The target was the DUF1697 domain-containing protein from Dietzia timorensis.

Target sequence: MSQRVVVFPRGINVGGHNKVPMPALRADLANAGFSDVITILASGNIVVTAPCASVSEAEDRVRDVIFHSSGTEVECLSRSAEQMRAIAGYNPLGEIADDGSRHLVTFLSAPLPTELSEHIAAGDYSPNVHALAEREMYSWAPDGVKALKPTDKTLMSAGGIVATTRNWNTVEKIIAAL

Starting minibinder: MKERIRKRIDKIVKRILKRDNASPDEVEVKFREREIERDGKKKLVFIFEIKVNDKRPIIVIFYDEEN

Computed backbone of the complex, before any changes:
């Protein structure tokens, strides 16, 4: 049993820290039994065919390969190909977000708690637009990604979940690699 | 509500309906606004809860921004 998945490690290749060379990672993933291995950008959007039926097992195995390859312990999120296609097709801000570098999605490891969605609605994050779905926060950030609030780090601390943000240009590259 | 905000929510609802292959009578939109104060300035926050059939609602949040 195998399936196509995308895995998002957090905090690799940032500011000279947690270096994970992508060519070495791709080779180590292949040696670990993954096939059709594609990595997108140094931030690590890892698209693989996993020799396992569970997305969470695939995520765990990728995390282990990263650790074996680099000594770096990282948090990961993952989506199946079907989940990722549904996210890209849903795209609720697609008619107002006209710049893929400022059109963002924050992937969540668990459903967004109601308390967290209420907390976000009580905040002041102008001029951003947010659409809060079950396991994704879609955002239009007209002042750019550095001005996006709340950040993935804020969501993690307030919600006790793992979160990571990608822009829509990256989403499109992932879709093309599935 | 200002015309700018209405136009934005209409675009979002239209996309959600198209994505779900749903008609307008299959969507429920709840709207509320809140006044917040930051740095001595009052702002309005517009919150839309968009539910298509039995799906979990999507929460859309806008701000009343000048210009």

All structures and binding outcomes here were predicted by computation, and none was measured.

In the Arg56Pro and Glu65Pro variant, the binder's predicted hold on the target was weaker. Binder Arg56 had hydrogen-bonded to the backbone of target Leu112 and rested against Glu134, while Glu65 had touched target Ser126 and Pro127. The prolines kept almost none of this, and may also have constrained their loops. The starting design remained the running best.

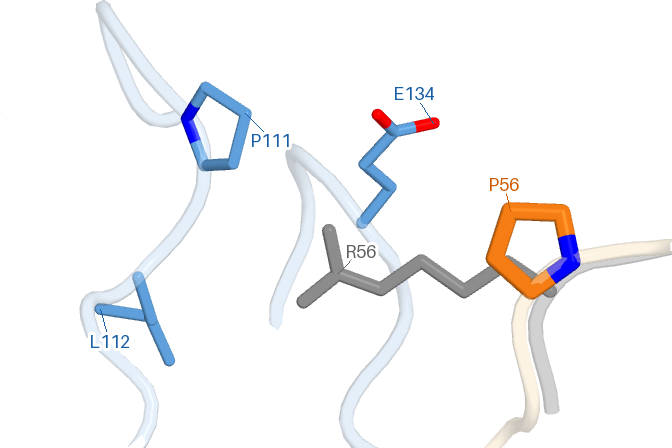
Arg56Pro near target Leu112 and Glu134, with the old side chain gray, the new one orange and target residues blue. Only one of the repeated predictions is pictured each time, with dashes for its possible hydrogen bonds; only those that persist from model to model count as bonds in the text.

For the Lys43Leu and Val45Ser variant, the computed strength of binding grew. Binder Lys43 gave up a salt bridge to target Asp124 and a hydrogen bond to Ser126, and Ser45, like the valine, only grazed target Ala121. Binder Arg15 and Arg34 gained hydrogen bonds to the target backbone, but the replaced residues' own contacts did not explain the improvement. Both replacements entered the running best.

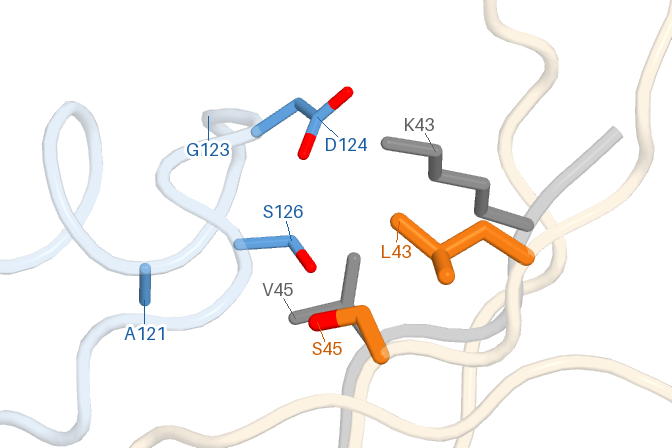
Lys43Leu and Val45Ser beside target Ala121, Asp124 and Ser126.

Introducing Arg15Asn and Arg56Pro gave no real shift in predicted binding, so the running best stood. Binder Asn15 kept the hydrogen bond to target Asn91's backbone but lost the one to Gly89, which binder Arg19 picked up. Pro56 again lost the bond to target Leu112. Its being tolerated here suggested that Glu65Pro had been the costlier proline earlier.

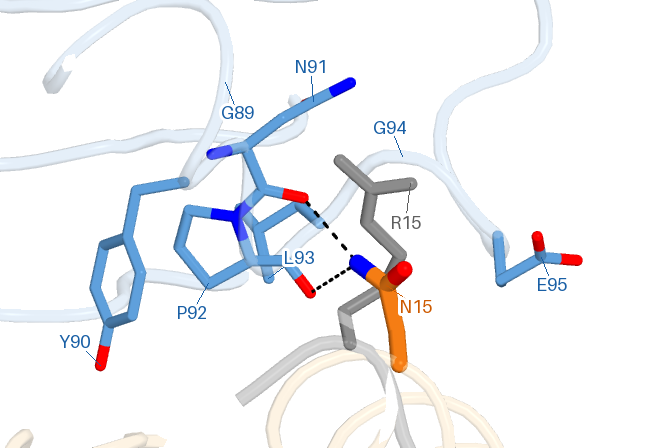
Arg15Asn along the target stretch from Gly89 to Glu95.

In the Ile58Val and Ile61Asn variant, the modelled hold was much weaker. Binder Ile61 had nestled against target Ile120, Ala121 and Leu132. Asn61 kept the main-chain hydrogen bond to target His130 but left that nonpolar patch, while the shorter Val58 lost target Tyr90. Poorer hydrophobic burial at either position could have been responsible.

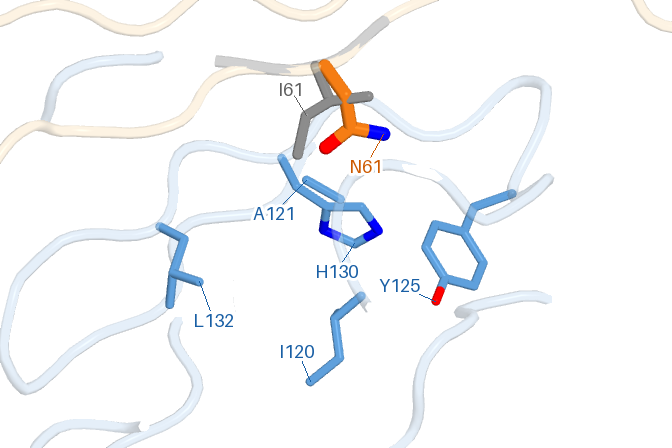
Ile61Asn among target Ile120, Ala121, His130 and Leu132.

For the Ile36His and Leu43Trp variant, the predicted strength of binding grew. Binder Leu43 had hardly reached the target, whereas Trp43 lay against target Gly123 and Asp124 and hydrogen-bonded to the backbone of Ala122 and Gly123. Binder residue 36 traded target Asp124 for Ala122. A broad ring with a hydrogen-bond donor plausibly suited this exposed backbone, though neither replacement was tested alone. The running best now carried both.

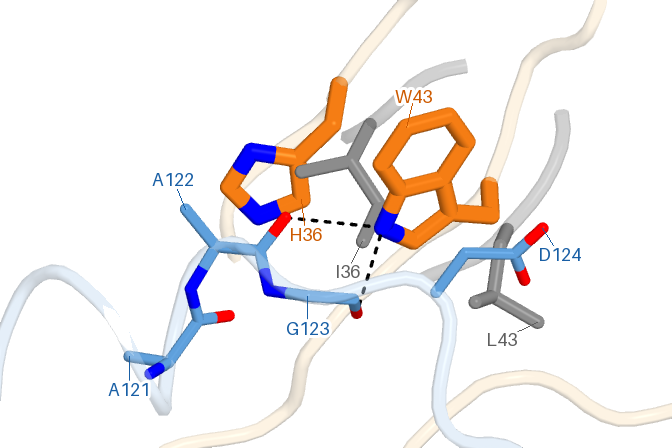
Leu43Trp and Ile36His at target Ala121 to Asp124, with the old binder laid onto the new pose.

With Arg15Asn and Asp20Leu introduced, computed binding stayed about level, and neither was kept. Binder Asn15 lost arginine's salt bridge to target Glu95 but hydrogen-bonded to the backbone of Asn91 and Pro92. Leu20 reached target Tyr90, where the aspartate had made no lasting contact, yet the pair brought no net gain.

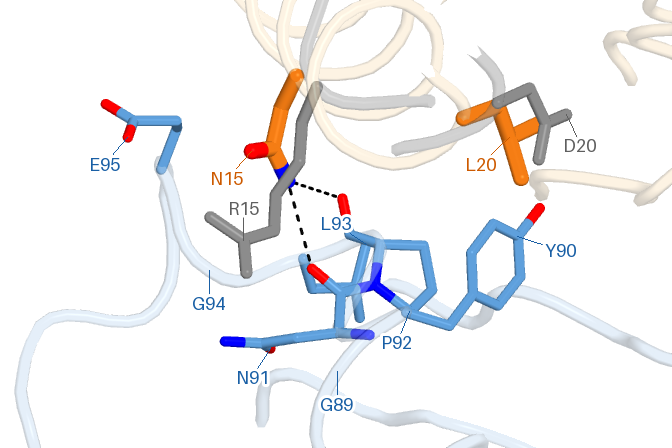
Arg15Asn and Asp20Leu near target Tyr90, Asn91, Pro92 and Glu95.

In the Lys11Arg and Ile61Trp variant, the predicted hold was far weaker. Binder Arg11 kept target Ile96 and added Glu95, while Trp61 kept isoleucine's partners and reached target Met137. However, binder Trp43 and Ser45 lost their hydrogen bonds to the target backbone at Ala121 to Gly123. The bulky ring may have disturbed that neighboring fit.

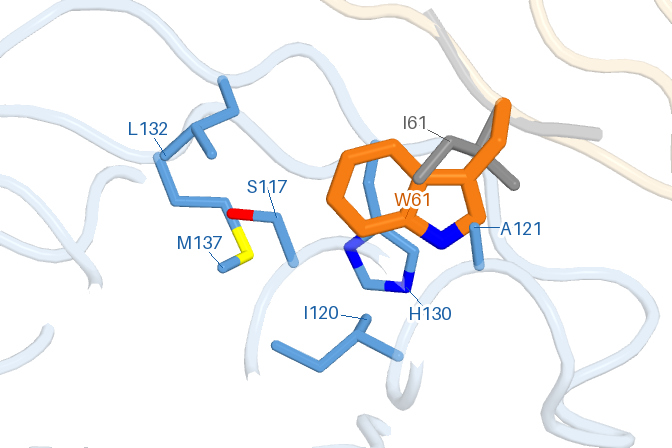
Ile61Trp against target Ile120, Ala121, Leu132 and Met137.

For the Arg56Lys and Ile61Val variant, the modelled strength of binding persisted, leaving the running best in place. Binder Lys56 preserved the salt bridge to target Glu134. Val61 lost target Ile120 and Leu132 but retained Ala121 and the main-chain bond to His130. A compact, branched, nonpolar residue, well suited to a strand, apparently sufficed.

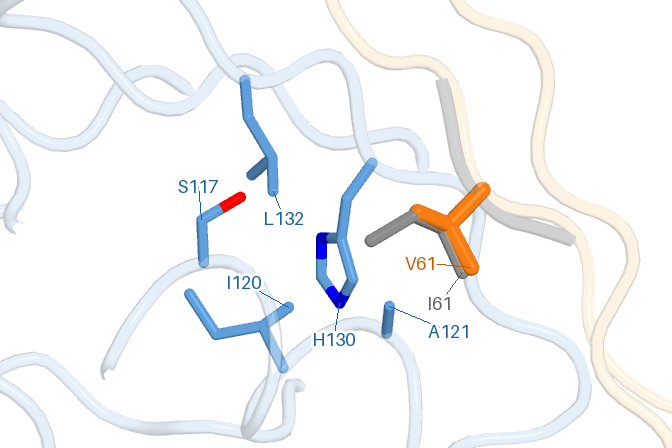
Ile61Val near target Ile120, Ala121, His130 and Leu132.

Introducing Ile58Arg and Tyr63Thr brought a steep decline in predicted binding. The variant could not be placed reliably on the target, so its contacts were unknown. Binder Ile58 had sat against target Tyr90, Pro92 and Ala131, an awkward setting for a charge. Tyr63 had hydrogen-bonded to target Ile120's backbone and spanned Gly123, Tyr125, Ser126, Asn128 and His130, probably too much surface for threonine to cover.

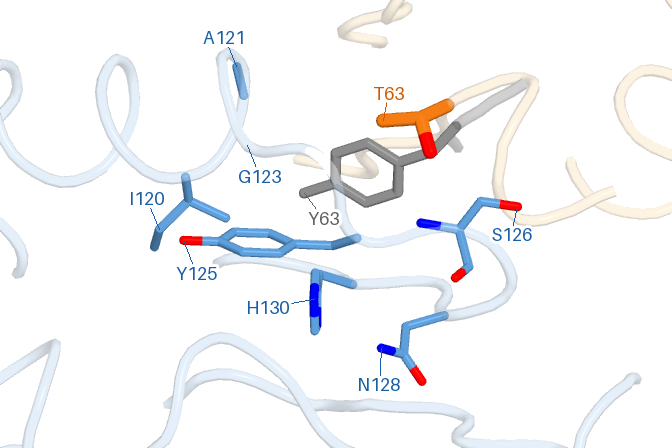
Tyr63Thr near target Ile120, Tyr125 and His130, with the variant laid onto the earlier design's pose.

In the Ile61Gln and Tyr63Ser variant, the computed hold was much weaker. Binder Gln61 hydrogen-bonded to the backbone of target Ala121 and Gly123, and Ser63 bonded to Gly123 and Ser126. But Gln61 left target Ile120 and Leu132, and serine lost most of the tyrosine's footprint. The new polar bonds seemingly could not repay the lost burial.

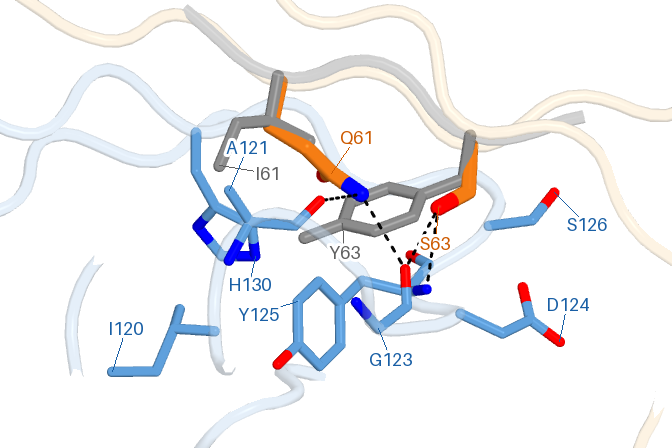
Ile61Gln and Tyr63Ser beside target Ile120, Ala121, Gly123 and Ser126.

For the Arg8Leu and Arg15Asn variant, predicted binding held roughly steady, and neither was retained. Binder Leu8 touched target Ile96 as the arginine had. Asn15 again bonded to the backbone of target Asn91 and Pro92 without the Glu95 salt bridge, suggesting that this charge pair was dispensable.

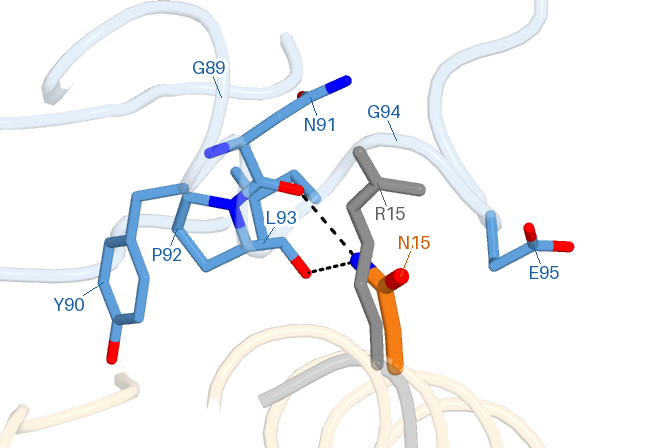
Arg15Asn beside target Asn91, Pro92 and Glu95.

Introducing Arg19Lys and Ser45Arg produced a large decline in modelled binding. Binder Lys19 still touched target Tyr90 but lost the hydrogen bond to Gly89's backbone. Arg45 exchanged serine's bond to target Ala121 for bonds to the backbone of Ala122 and Gly123, while binder His36 lost Ala122. Crowding by the long arginine was one possible cause, and the lost Gly89 bond another.

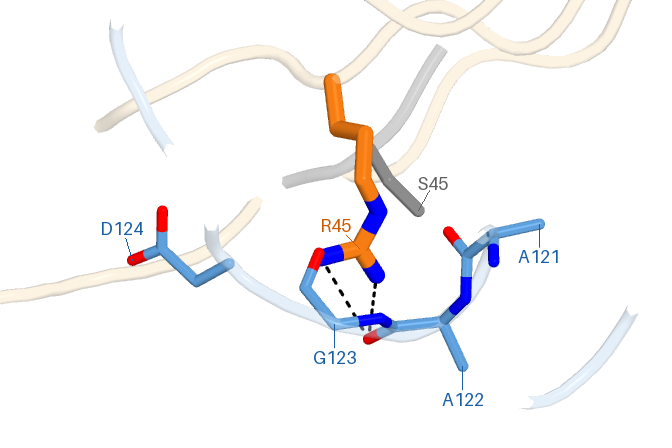
Ser45Arg next to target Ala121 to Asp124.

In the Lys11Tyr and Arg15Tyr variant, the predicted hold was weaker. Binder Tyr11 lost target Ile96 and only brushed Glu95. Tyr15 lay against target Pro92 and Glu95 but made neither the salt bridge nor any backbone hydrogen bond. Since asparagine had been tolerated there, the backbone bonding looked the more important loss, though Tyr11 may have contributed.

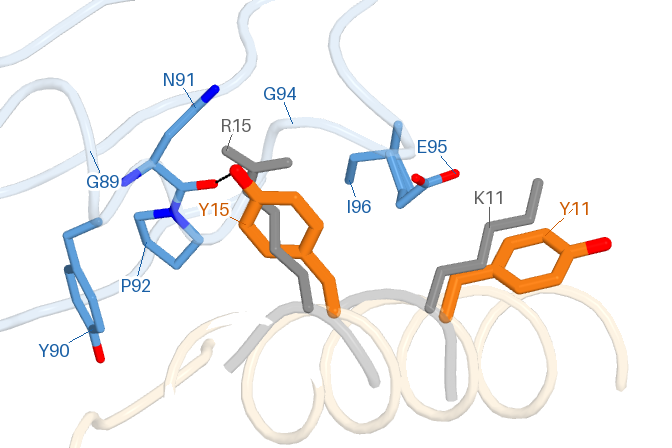
Arg15Tyr and Lys11Tyr along target Asn91, Pro92, Glu95 and Ile96.

For the Ile12Tyr and Asp64Arg variant, the computed strength of binding shrank sharply. Binder Tyr12 abandoned isoleucine's contact with target Leu93, instead touching Pro92 and hydrogen-bonding to Tyr90. Nearby, binder Lys11 and Arg15 lost contacts, as though the larger ring had unseated the helix. Binder residue 64 only skimmed target Ser126 before and after.

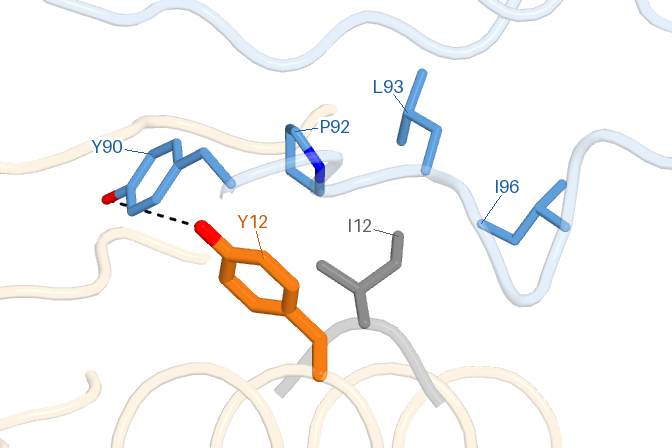
Ile12Tyr among target Tyr90, Pro92, Leu93 and Ile96.

Introducing Arg8Ser and Asp64Val caused little shift in predicted binding, and the running best stayed. Binder Ser8 nearly lost target Ile96, and Val64 dropped a faint contact with target Ser126. Both positions appeared peripheral, which made Ile12Tyr the likelier cause of the previous decline.

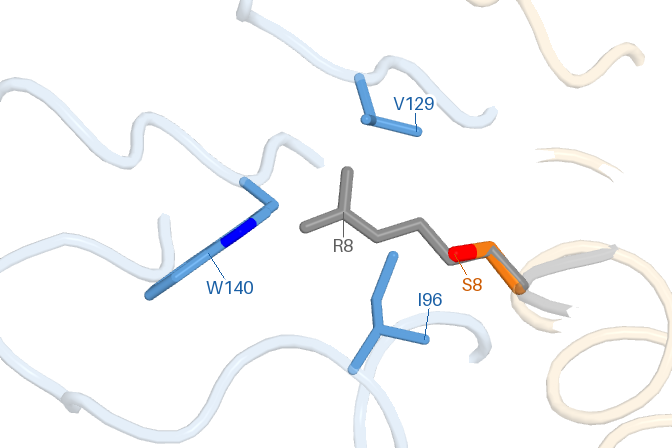
Arg8Ser near target Ile96, Val129 and Trp140.

In the Ile16Lys and Arg34Gln variant, the modelled hold was weaker. Binder Lys16 replaced nonpolar contact with target Tyr90 and Pro92 by a hydrogen bond to Tyr90. Gln34 just grazed target Ala121, where arginine had had no stable partner. Placing a charge against those rings seemed the more probable cost.

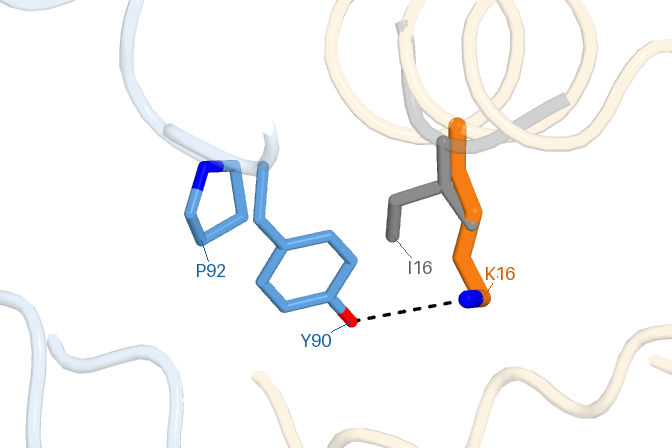
Ile16Lys facing target Tyr90 and Pro92.

For the Ile16Met and Glu65Asn variant, the predicted strength of binding persisted, and neither was adopted. Binder Met16 made only slight contact with target Tyr90, and Asn65 lost target Pro127. Methionine thus gave up isoleucine's snug fit without an evident penalty, hinting that the trouble with lysine had been its charge.

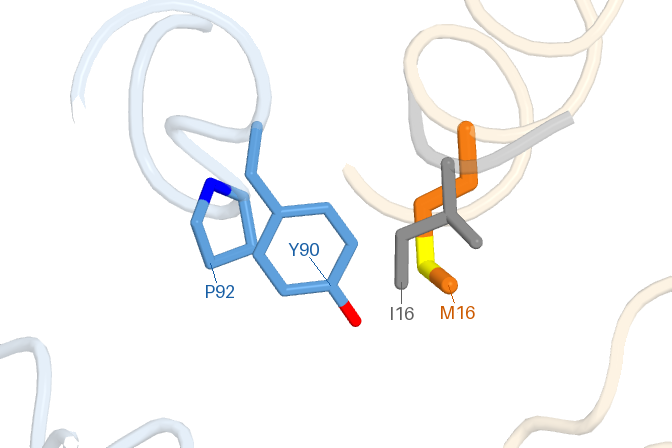
Ile16Met facing target Tyr90 and Pro92.

The best design overall carried Ile36His, Lys43Trp and Val45Ser. It was predicted to bind far better than the start, with a confidently modelled interface.

Final minibinder: MKERIRKRIDKIVKRILKRDNASPDEVEVKFREREHERDGKKWLSFIFEIKVNDKRPIIVIFYDEEN

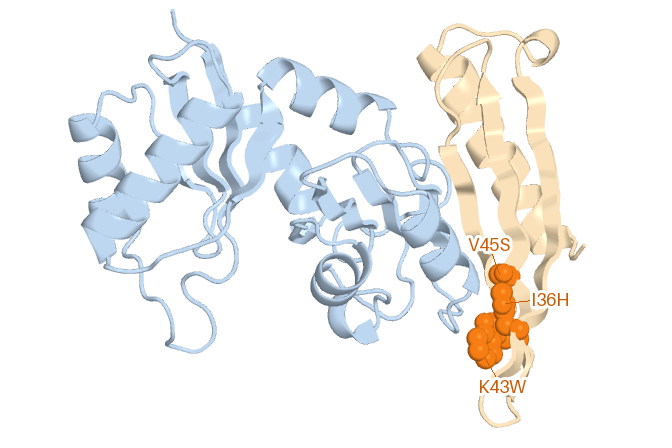
The whole final complex, with the target pale blue, the binder pale orange and side chains that differ from the start as orange spheres.

Because replacements came in pairs, conclusions about single positions remained inferences. The predictions favored a binder strand pairing with target His130 and Leu132 through the main chain at positions 61 and 59. That strand did best with isoleucine at 58, a compact hydrophobe (isoleucine or valine) at 61, and tyrosine at 63 covering the target's Gly123 to His130 stretch. Beside target Ala121 to Asp124, they favored binder Trp43 with His36 and a small Ser45.

Along target Gly89 to Ile96, the predictions favored aliphatic side chains at binder positions 12 and 16, arginine or asparagine at 15 to bond with the backbone, and retaining Arg19. Binder positions 8, 20, 56 and 64 looked permissive. They disfavored variants with polar or charged residues at 16, 58 or 61, small ones at 63, bulky ones at 12, 45 or 61, tyrosines at 11 and 15, or proline at 65, even where these made new hydrogen bonds.